# Designing an antibody Fv against a nucleoplasmin-like domain

Target, a nucleoplasmin-like domain-containing protein from Nyssaceae: MVFWGMEVQPGELSVCPMIRRGAKIYITQATLGDGPTEEKCILLCAGGRLRTPPIFLCSLPAGRKDSCPLNLEIDDEVIFSVAGERSIHISGFVRE

Starting Fv, with heavy chain (HC) and light chain (LC) each numbered sequentially: VH: QVQLQQSGAELVRPGTSVKMSCKAAGYTFTNYFIGWIKQRPGHGLEWIGDIDTKYGETNYNEKFKVKATLTADTSSVTAYMQLSSLTSEDSAIYYCTRATNSAFTYWGQGTLVTVSA VL: DIVMTQSPSSLAMSVGQKVTLSCKSSQSLSHGDNKFLQLAWYQQKPGQSPKMLVYFTLVRRSGVPDRFIGSGSGTDFTLTISSVQAEDLADYFCQQGKNNKFTFGAGTKLELK

Computed backbone of the complex, before any changes:
């Protein structure tokens, strides 16, 4: 297993790149990036090809909760976004 | 940063075909779909289809399934759309876009196609 | 096959006024109680390509002014411009993306008087 991470910028629709066909990405944590201490940020996730509505993965009220654990298995294209003004770093590992 | 540079305007006759290009820059081409949008005065915006630039898989609006053919070339970082059997109804501006599952985030400048007898 | 109906077709407003643009879908875009639906808004200024302003119904794209406010649910969606500026003269389009298919509204032309 190899470390994997991605920074999700606010106000942008960011595709989670697949390392290669057949690989799975396991996302285990979301961590709030630097910025204003009082702004709440929401990490959103949606299926790329299925065009599904986004799902709330976590809500991070800055200064009170700066990270949250995740348990996501990604084996296809996924879209991430942040509602808020700060980035959210998502991290985990890749397994083939 | 992200740029989609489309090929120049086309003046063509009915019954012919035209192929236009969309060259991408400023991001990893194979990470995003390229979508194509038609705009005519009075008809607004119409989604034609999109292509998975990594695997070449296409998703078409049924209205355009026979009219349009979408391709992508990862070595030249370019997506293409061919329109066949042109009629006056095909006279429009055609945009390429960087597409996601929900929206079209970056747009090319458009390619004007004029079908004239 | 989801038809998007925008109203009004055109609107003339003075700088500083509040503008509300309507977009209605022929089918519900809802997914449970989730407020972040597959609905986006675009601005197109004369001679330019469309520019995405809002996605997931209410998430403002980076760099879009705070005066642009997306909202709605079910079949009824709005883009509100809280205090119209001269640079907001444009056509505005809504777009849905449910089930891997995309359709646009016919647009609303915003003019200044």
């Amino acid at each position: 297993m190899v470390f994997w991470g991605m920074e999700v910028q606010p106000g942008e629709l960011s595709v989670c790149p697949m390392i290669r066909r057949g690989a799975k990405i396991y996302i285990t944590q979301a961590t709030l990036g630097d910025g204003p201490t009082e702004e709440k940020c929401i990490l959103l996730c949606a299926g790329g090809r299925l065009r599904t509505p986004p799902i709330f993965l976590c809500s991070l009220p800055a200064g009170r909760k700066d990270s949250c654990p995740l348990n996501l298995e990604i084996d296809d294209e996924v879209i991430f976004s942040v509602a808020g003004e700060r980035s959210i770093h998502i991290s985990g590992f890749v397994r083939e | 940063q992200v740029q989609l540079q489309q090929s120049g305007a086309e003046l063509v006759r009915p019954g012919t075909s035209v192929k236009m290009s969309c060259k991408a820059a400023g991001y990893t081409f194979t990470n995003y779909f390229i979508g194509w949008i038609k705009q005519r005065p009075g008809h607004g915006l119409e989604w034609i289809g999109d292509i998975d630039t990594k695997y070449g898989e296409t998703n078409y609006n049924e209205k355009f399934k026979v009219k349009a053919t979408l391709t992508a070339d990862t070595s030249s970082v370019t997506a293409y759309m061919q329109l066949s059997s042109l009629t006056s109804e095909d006279s429009a501006i055609y945009y390429c876009t960087r597409a996601t599952n929900s929206a079209f985030t970056y747009w090319g400048q458009g390619t004007l196609v004029t079908v004239s007898a | 096959d989801i038809v998007m109906t925008q109203s009004p077709s055109s609107l003339a407003m003075s700088v500083g006024q509040k503008v509300t643009l309507s977009c209605k879908s022929s089918q519900s875009l809802s997914h449970g109680d989730n407020k972040f639906l597959q609905l986006a808004w675009y601005q197109q200024k004369p001679g330019q390509s469309p520019k995405m302003l809002v996605y997931f119904t209410l998430v403002r794209r980076s760099g879009v002014p705070d005066r642009f406010i997306g909202s709605g649910s079910g079949t009824d969606f709005t883009l509100t411009i809280s205090s119209v500026q001269a640079e907001d003269l444009a056509d505005y389009f809504c777009q849905q993306g449910k089930n891997n298919k995309f359709t646009f509204g016919a647009g609303t032309k915003l003019e200044l008087k």

All structures and outcomes here come from computation, not from experiment.

## HC CDR1, HC CDR3 and the LC face

Problem: In trial 1, do HC N101D and LC K35E favour or disfavour binding?

Solution: They favour it in the prediction, and both are kept. HC N101, in CDR3, touched target R51 and hydrogen-bonded to the target G47 backbone. Aspartate keeps only the R51 contact, while HC Y32 gains a bond to the target L13 backbone. LC position 35, in CDR1, has no stable contact either way. Added negative charge may suit the target's arginines, but neither swap is isolated.

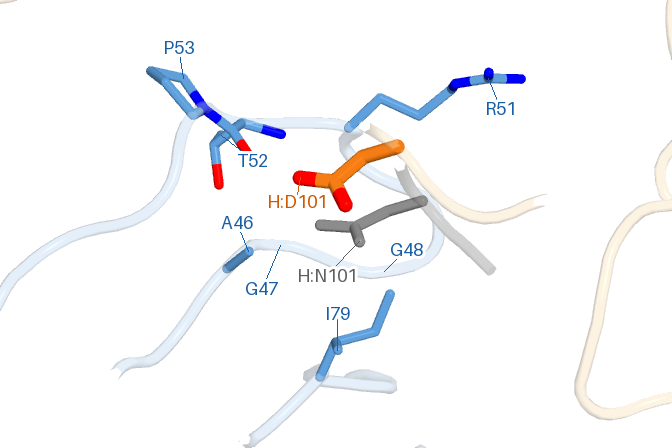
HC N101D near target G47 and R51, with the old side chain gray, the new one orange and target residues blue. In every panel, a dashed line is a polar contact in that particular model; the description keeps to bonds found in a majority of the models.

Problem: Were the binder to carry LC Y55M and LC V59Y in trial 2, how would it fare against the best design so far?

Solution: Likely far worse. The framework residue LC Y55 lay against target G11 and L13 and hydrogen-bonded to target S81 and the E12 backbone, while LC V59, in CDR2, touched target A83. The variant has no reliable pose, so the lost ring or the added bulk could be responsible.

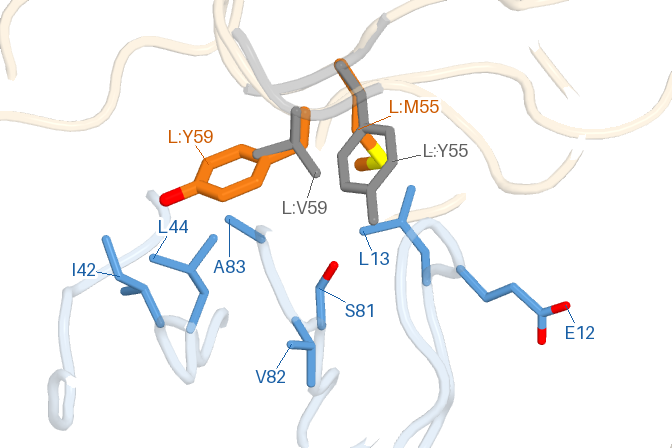
LC Y55M and V59Y laid onto the earlier pose, near target L13, S81 and A83.

Problem: Do LC F36W and LC F56V, in trial 3, weaken or strengthen the grip?

Solution: They are predicted to weaken it greatly. LC F36, in CDR1, covered target I42, L44 and A83, and LC F56, in CDR2, covered target L13, L44 and P54. No dependable pose emerges. Enlarging one ring and removing the other may spoil the fit to this hydrophobic patch.

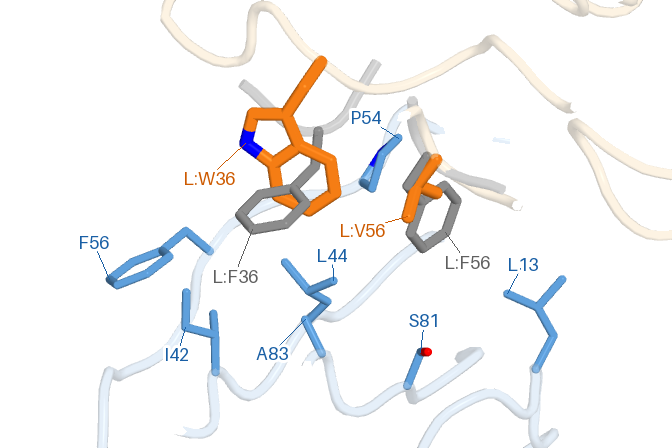
LC F36W and F56V laid onto the earlier pose, near target I42, L44 and P54.

Problem: Say trial 4 introduces HC N31D and HC D101N. Gain, loss or no real change?

Solution: A predicted gain, and both are kept. The restored HC N101, whose amide can donate hydrogen bonds, binds the backbone of target G47 and T52, although HC Y32 loses its new bond. In CDR1, HC D31 touches target V15 as asparagine did, despite the like charge of target E77 nearby. Opposite swaps at HC 101 have now accompanied gains, so their partners may matter more.

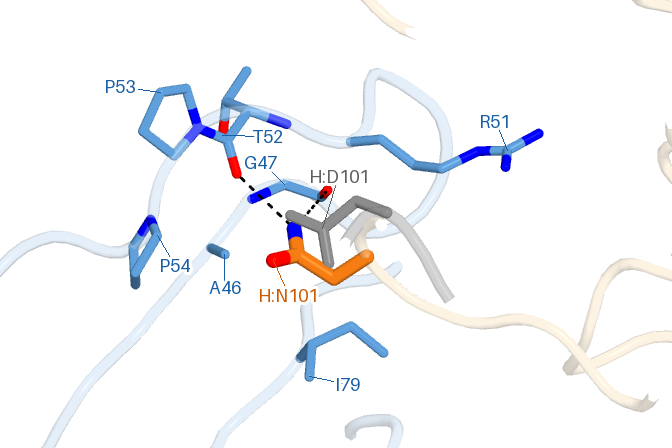
HC D101N near target G47, R51 and T52.

Problem: What is the effect of HC T30I with LC F36W in trial 5?

Solution: Strongly negative, as modelled. HC position 30, in CDR1, keeps its backbone bond to target R49. The LC tryptophan stays on target L44 but trades I42 and A83 for P54 and F56, and LC Q38 loses a bond to the target R51 backbone. The larger ring may fit poorly, though it is never tested alone.

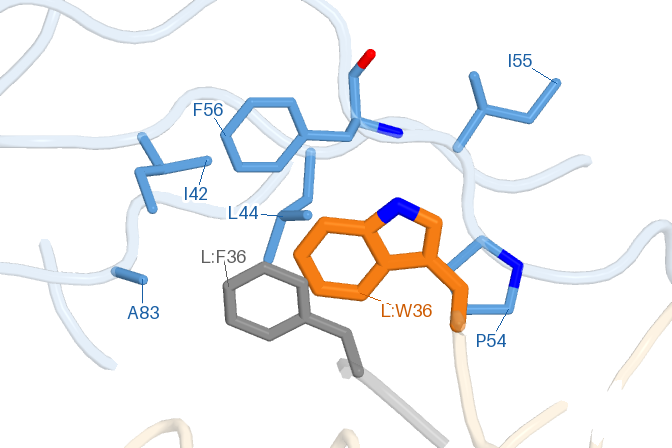
LC F36W near target I42, L44, P54 and F56.

## Around the target's arginine loop

Problem: In trial 6, do LC Q38H and LC N100S help or hinder binding?

Solution: They hinder it severely in the prediction. LC Q38, in CDR1, bonded to the target R51 backbone and touched P53, whereas histidine shifts to T52 and P54. LC position 100, in CDR3, only grazes the target either way. HC F33 loses both target arginines, R49 and R51, suggesting that the loop sits differently.

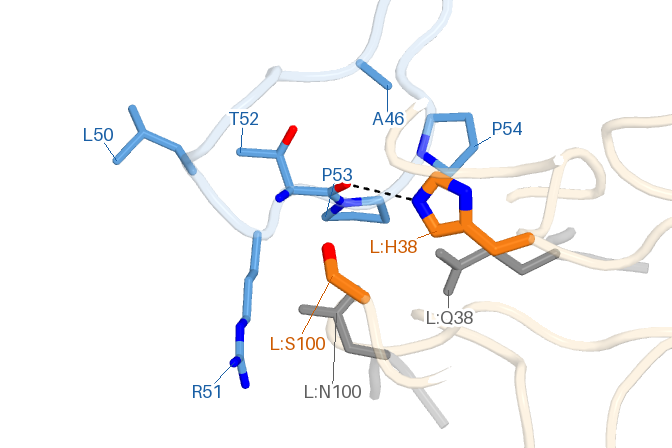
LC Q38H and N100S beside target R51, T52 and P54.

Problem: With HC F33W and HC Y55F, how would trial 7 compare with the best design so far?

Solution: Likely worse. In CDR1, HC F33 lay against target R49 and R51. Tryptophan keeps R51 and bonds to target E77, but leaves R49. In CDR2, the ring at HC 55 moves from target R49 to R21. HC T30 and K54 also lose R49, so its weakened surroundings may explain the decline.

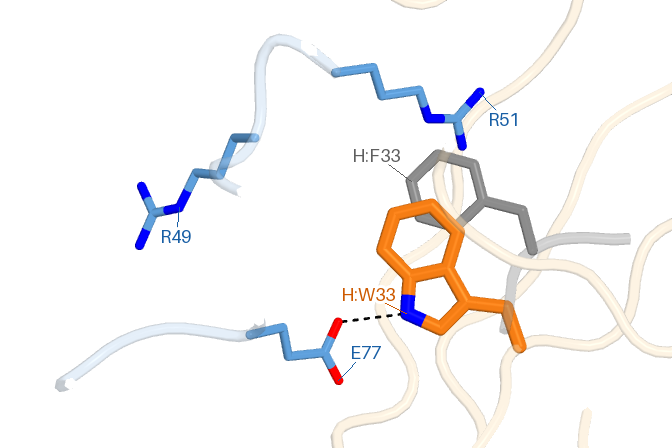
HC F33W near target R49, R51 and E77.

Problem: Do HC K54V and LC S62H tighten or loosen the hold in trial 8?

Solution: They are expected to loosen it. Valine in HC CDR2 still touches target R49 and removes a like-charge pairing with it, but gives up the lysine's salt bridge to target E77. In LC CDR2, histidine keeps serine's contact and backbone bond with target G11. The lost bridge may matter, as may the loss of LC Q38's bond.

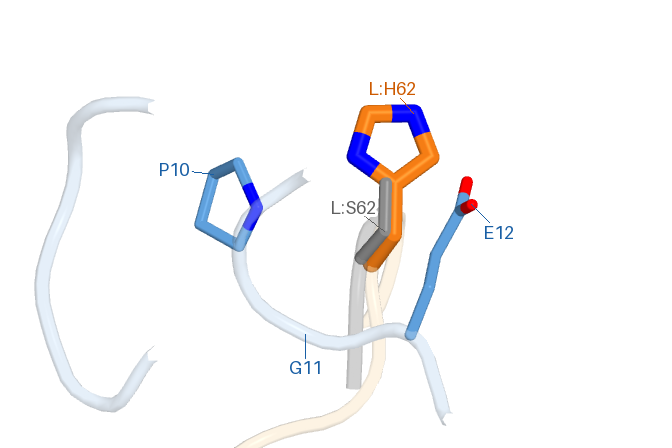
LC S62H beside target P10, G11 and E12.

Problem: Suppose trial 9 brings in HC Y55D and LC Q38W. Gain, loss or little change?

Solution: A large predicted loss. Despite its opposite charge, the HC aspartate only brushes target R49, where tyrosine made solid contact. The LC tryptophan spreads over target A46 and T52 to P54, but forfeits glutamine's bond to the R51 backbone. Extra bulk apparently cannot make up for what the pair removes.

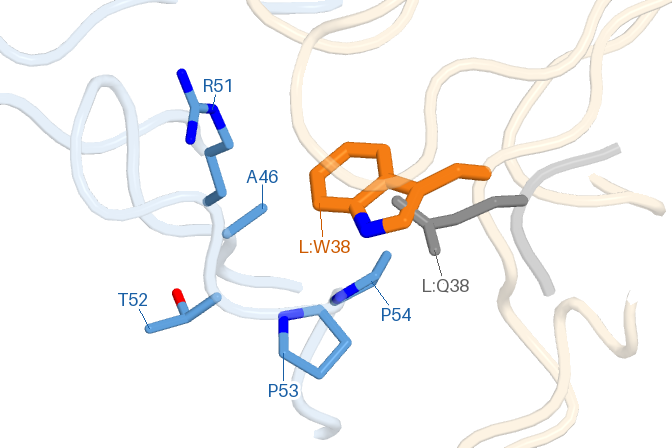
LC Q38W near target A46, R51 and P53.

## The LC framework and neighbouring loops

Problem: What does LC Y55P do to binding in trial 10?

Solution: The computed effect is strongly negative, and no trustworthy pose remains. Proline offers neither tyrosine's broad surface against target G11 and L13 nor its bonds to E12 and S81. It may also distort the LC backbone.

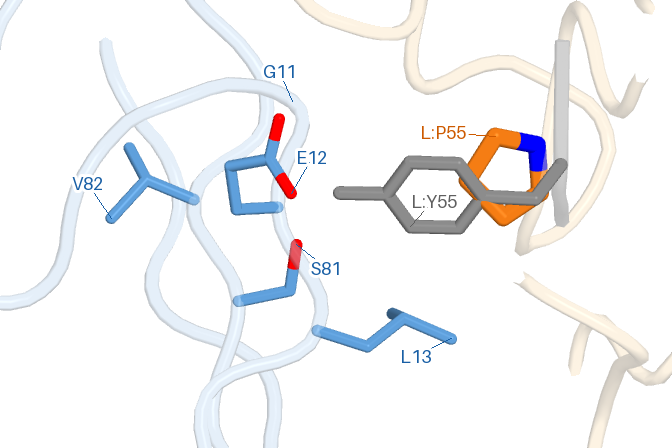
LC Y55P near target G11, L13 and S81.

Problem: In trial 11, are HC K54T and LC V59T favourable or unfavourable?

Solution: Very unfavourable in the prediction, with no settled pose. Threonine is too short and lacks the charge to replace the HC lysine's bridge to target E77. At LC 59 it brings a hydroxyl to a nonpolar contact with target A83. Either could contribute.

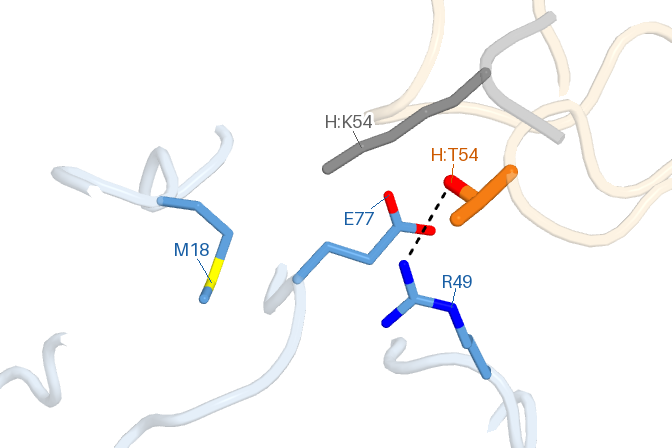
HC K54T near target R49 and E77.

Problem: Carrying LC N100L, how would trial 12 fare against the best design so far?

Solution: Likely worse. Leucine rests on target R51, which asparagine only skimmed, but LC F102 loses its contact with that arginine and LC Q38 loses its backbone bond. The new contact seems to come at its neighbours' expense.

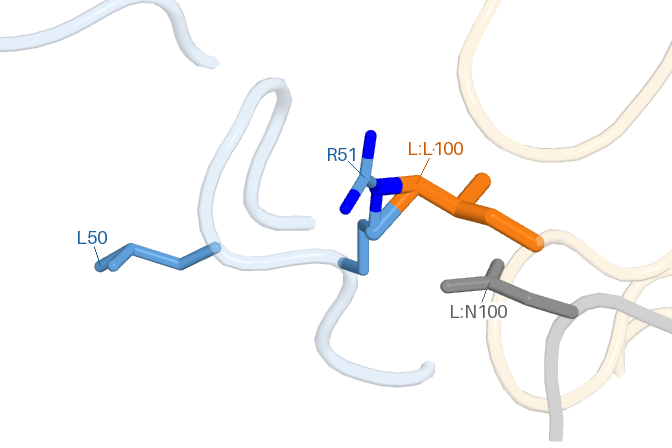
LC N100L beside target L50 and R51.

## Around target L13 and P53

Problem: Does HC T100A weaken or strengthen the grip in trial 13?

Solution: It is predicted to strengthen it greatly, and is kept. Alanine in CDR3 touches target L13 as threonine did. HC Y32 gains bonds to the backbone of target L13 and V15, and HC N101 gains one from its backbone to target R51, though LC F56 loses target L44. The smaller side chain probably lets the HC settle closer.

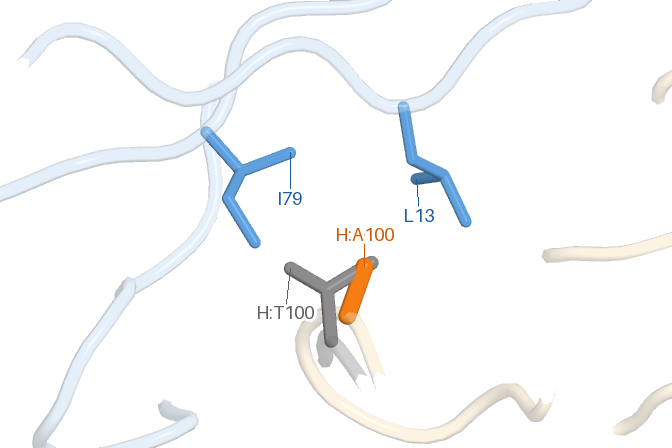
HC T100A near target L13 and I79.

Problem: Say we make LC H31D and LC L58P in trial 14. Gain, loss or neither?

Solution: No real change is predicted, so neither is kept. Aspartate in CDR1 drops histidine's contact with target P53, while LC 58, in CDR2, has no lasting contact before or after. LC F56 picks up target A46. The histidine's contact appears dispensable in this pairing.

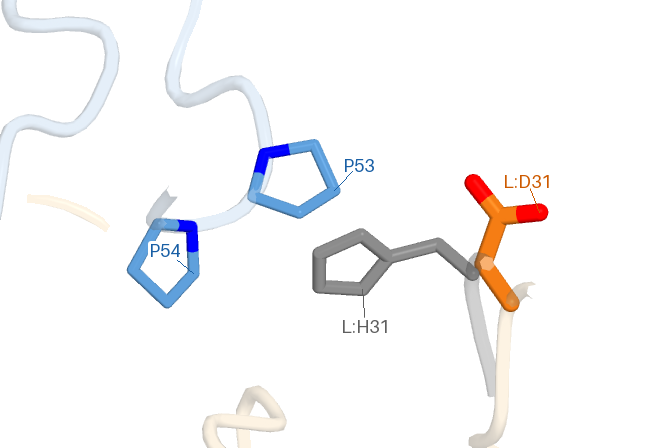
LC H31D near target P53 and P54.

Problem: What is the effect of HC T105S in trial 15?

Solution: Neutral, as computed, and threonine stays. Serine lacks a methyl group and loses this CDR3 position's contact with target L13, which evidently contributes little.

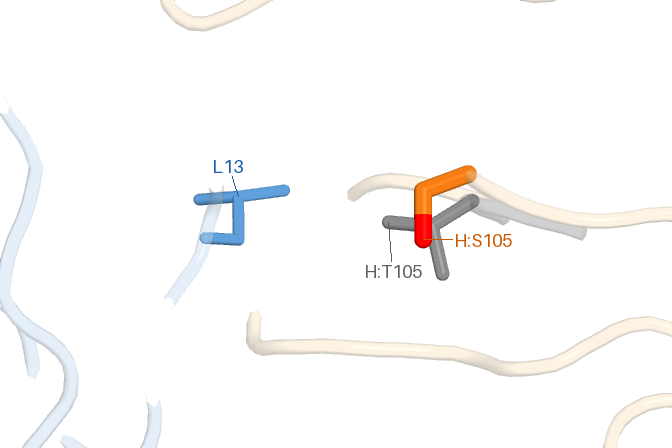
HC T105S near target L13.

Problem: In trial 16, does LC Y55F favour or disfavour binding?

Solution: Neither, in the prediction, and tyrosine stays. Phenylalanine loses the hydrogen bonds to target E12 and S81 but lies against G11, E12, L13 and S81. Considered alongside methionine and proline, this suggests that the ring matters more than the hydroxyl.

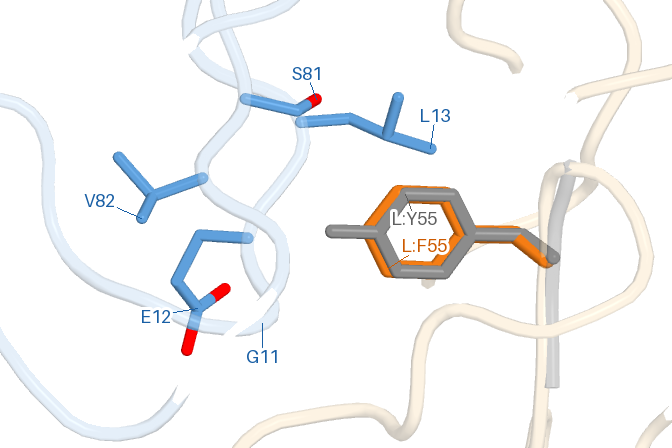
LC Y55F near target G11, E12, L13 and S81.

## What the target wants

The best design overall comes from trial 13. It carries HC N31D, HC T100A and LC K35E, and is predicted to bind far better than the start.

Final design: VH: QVQLQQSGAELVRPGTSVKMSCKAAGYTFTDYFIGWIKQRPGHGLEWIGDIDTKYGETNYNEKFKVKATLTADTSSVTAYMQLSSLTSEDSAIYYCTRAANSAFTYWGQGTLVTVSA VL: DIVMTQSPSSLAMSVGQKVTLSCKSSQSLSHGDNEFLQLAWYQQKPGQSPKMLVYFTLVRRSGVPDRFIGSGSGTDFTLTISSVQAEDLADYFCQQGKNNKFTFGAGTKLELK

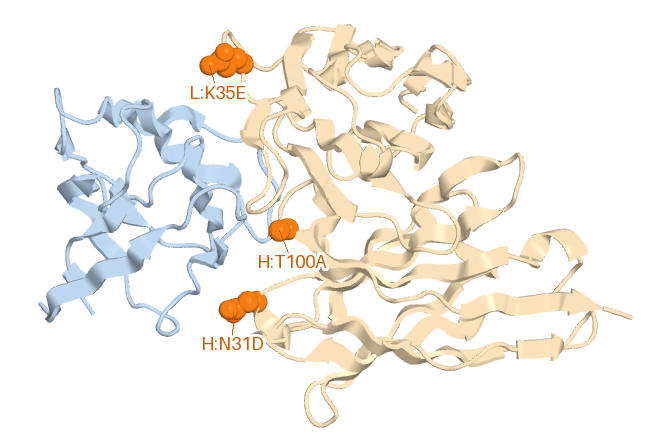
The final complex, with the target pale blue, the binder pale orange and side chains that differ from the start as orange spheres.

The predictions favour a small side chain at HC 100 beside target L13, the only gain traced to a single swap. They also favour an aromatic ring at LC 55, with or without its hydroxyl. On the target's hydrophobic patch, they support keeping LC F36, F56 and V59, although these were changed only in paired swaps.

Around target R49 and R51, the favoured design uses salt bridges from HC D52 and D50, aromatic contacts from HC F33, HC Y55 and LC F102, and bonds to the target backbone from HC N101 and LC Q38. Both trials replacing HC K54 fared worse, while HC 105 and LC 31 appear more forgiving.

The predictions argue against proline at LC 55 and leucine at LC 100 and, less certainly, against larger side chains at HC 33, LC 36 and LC 38. A new contact seems to be worth little here if it displaces those around it.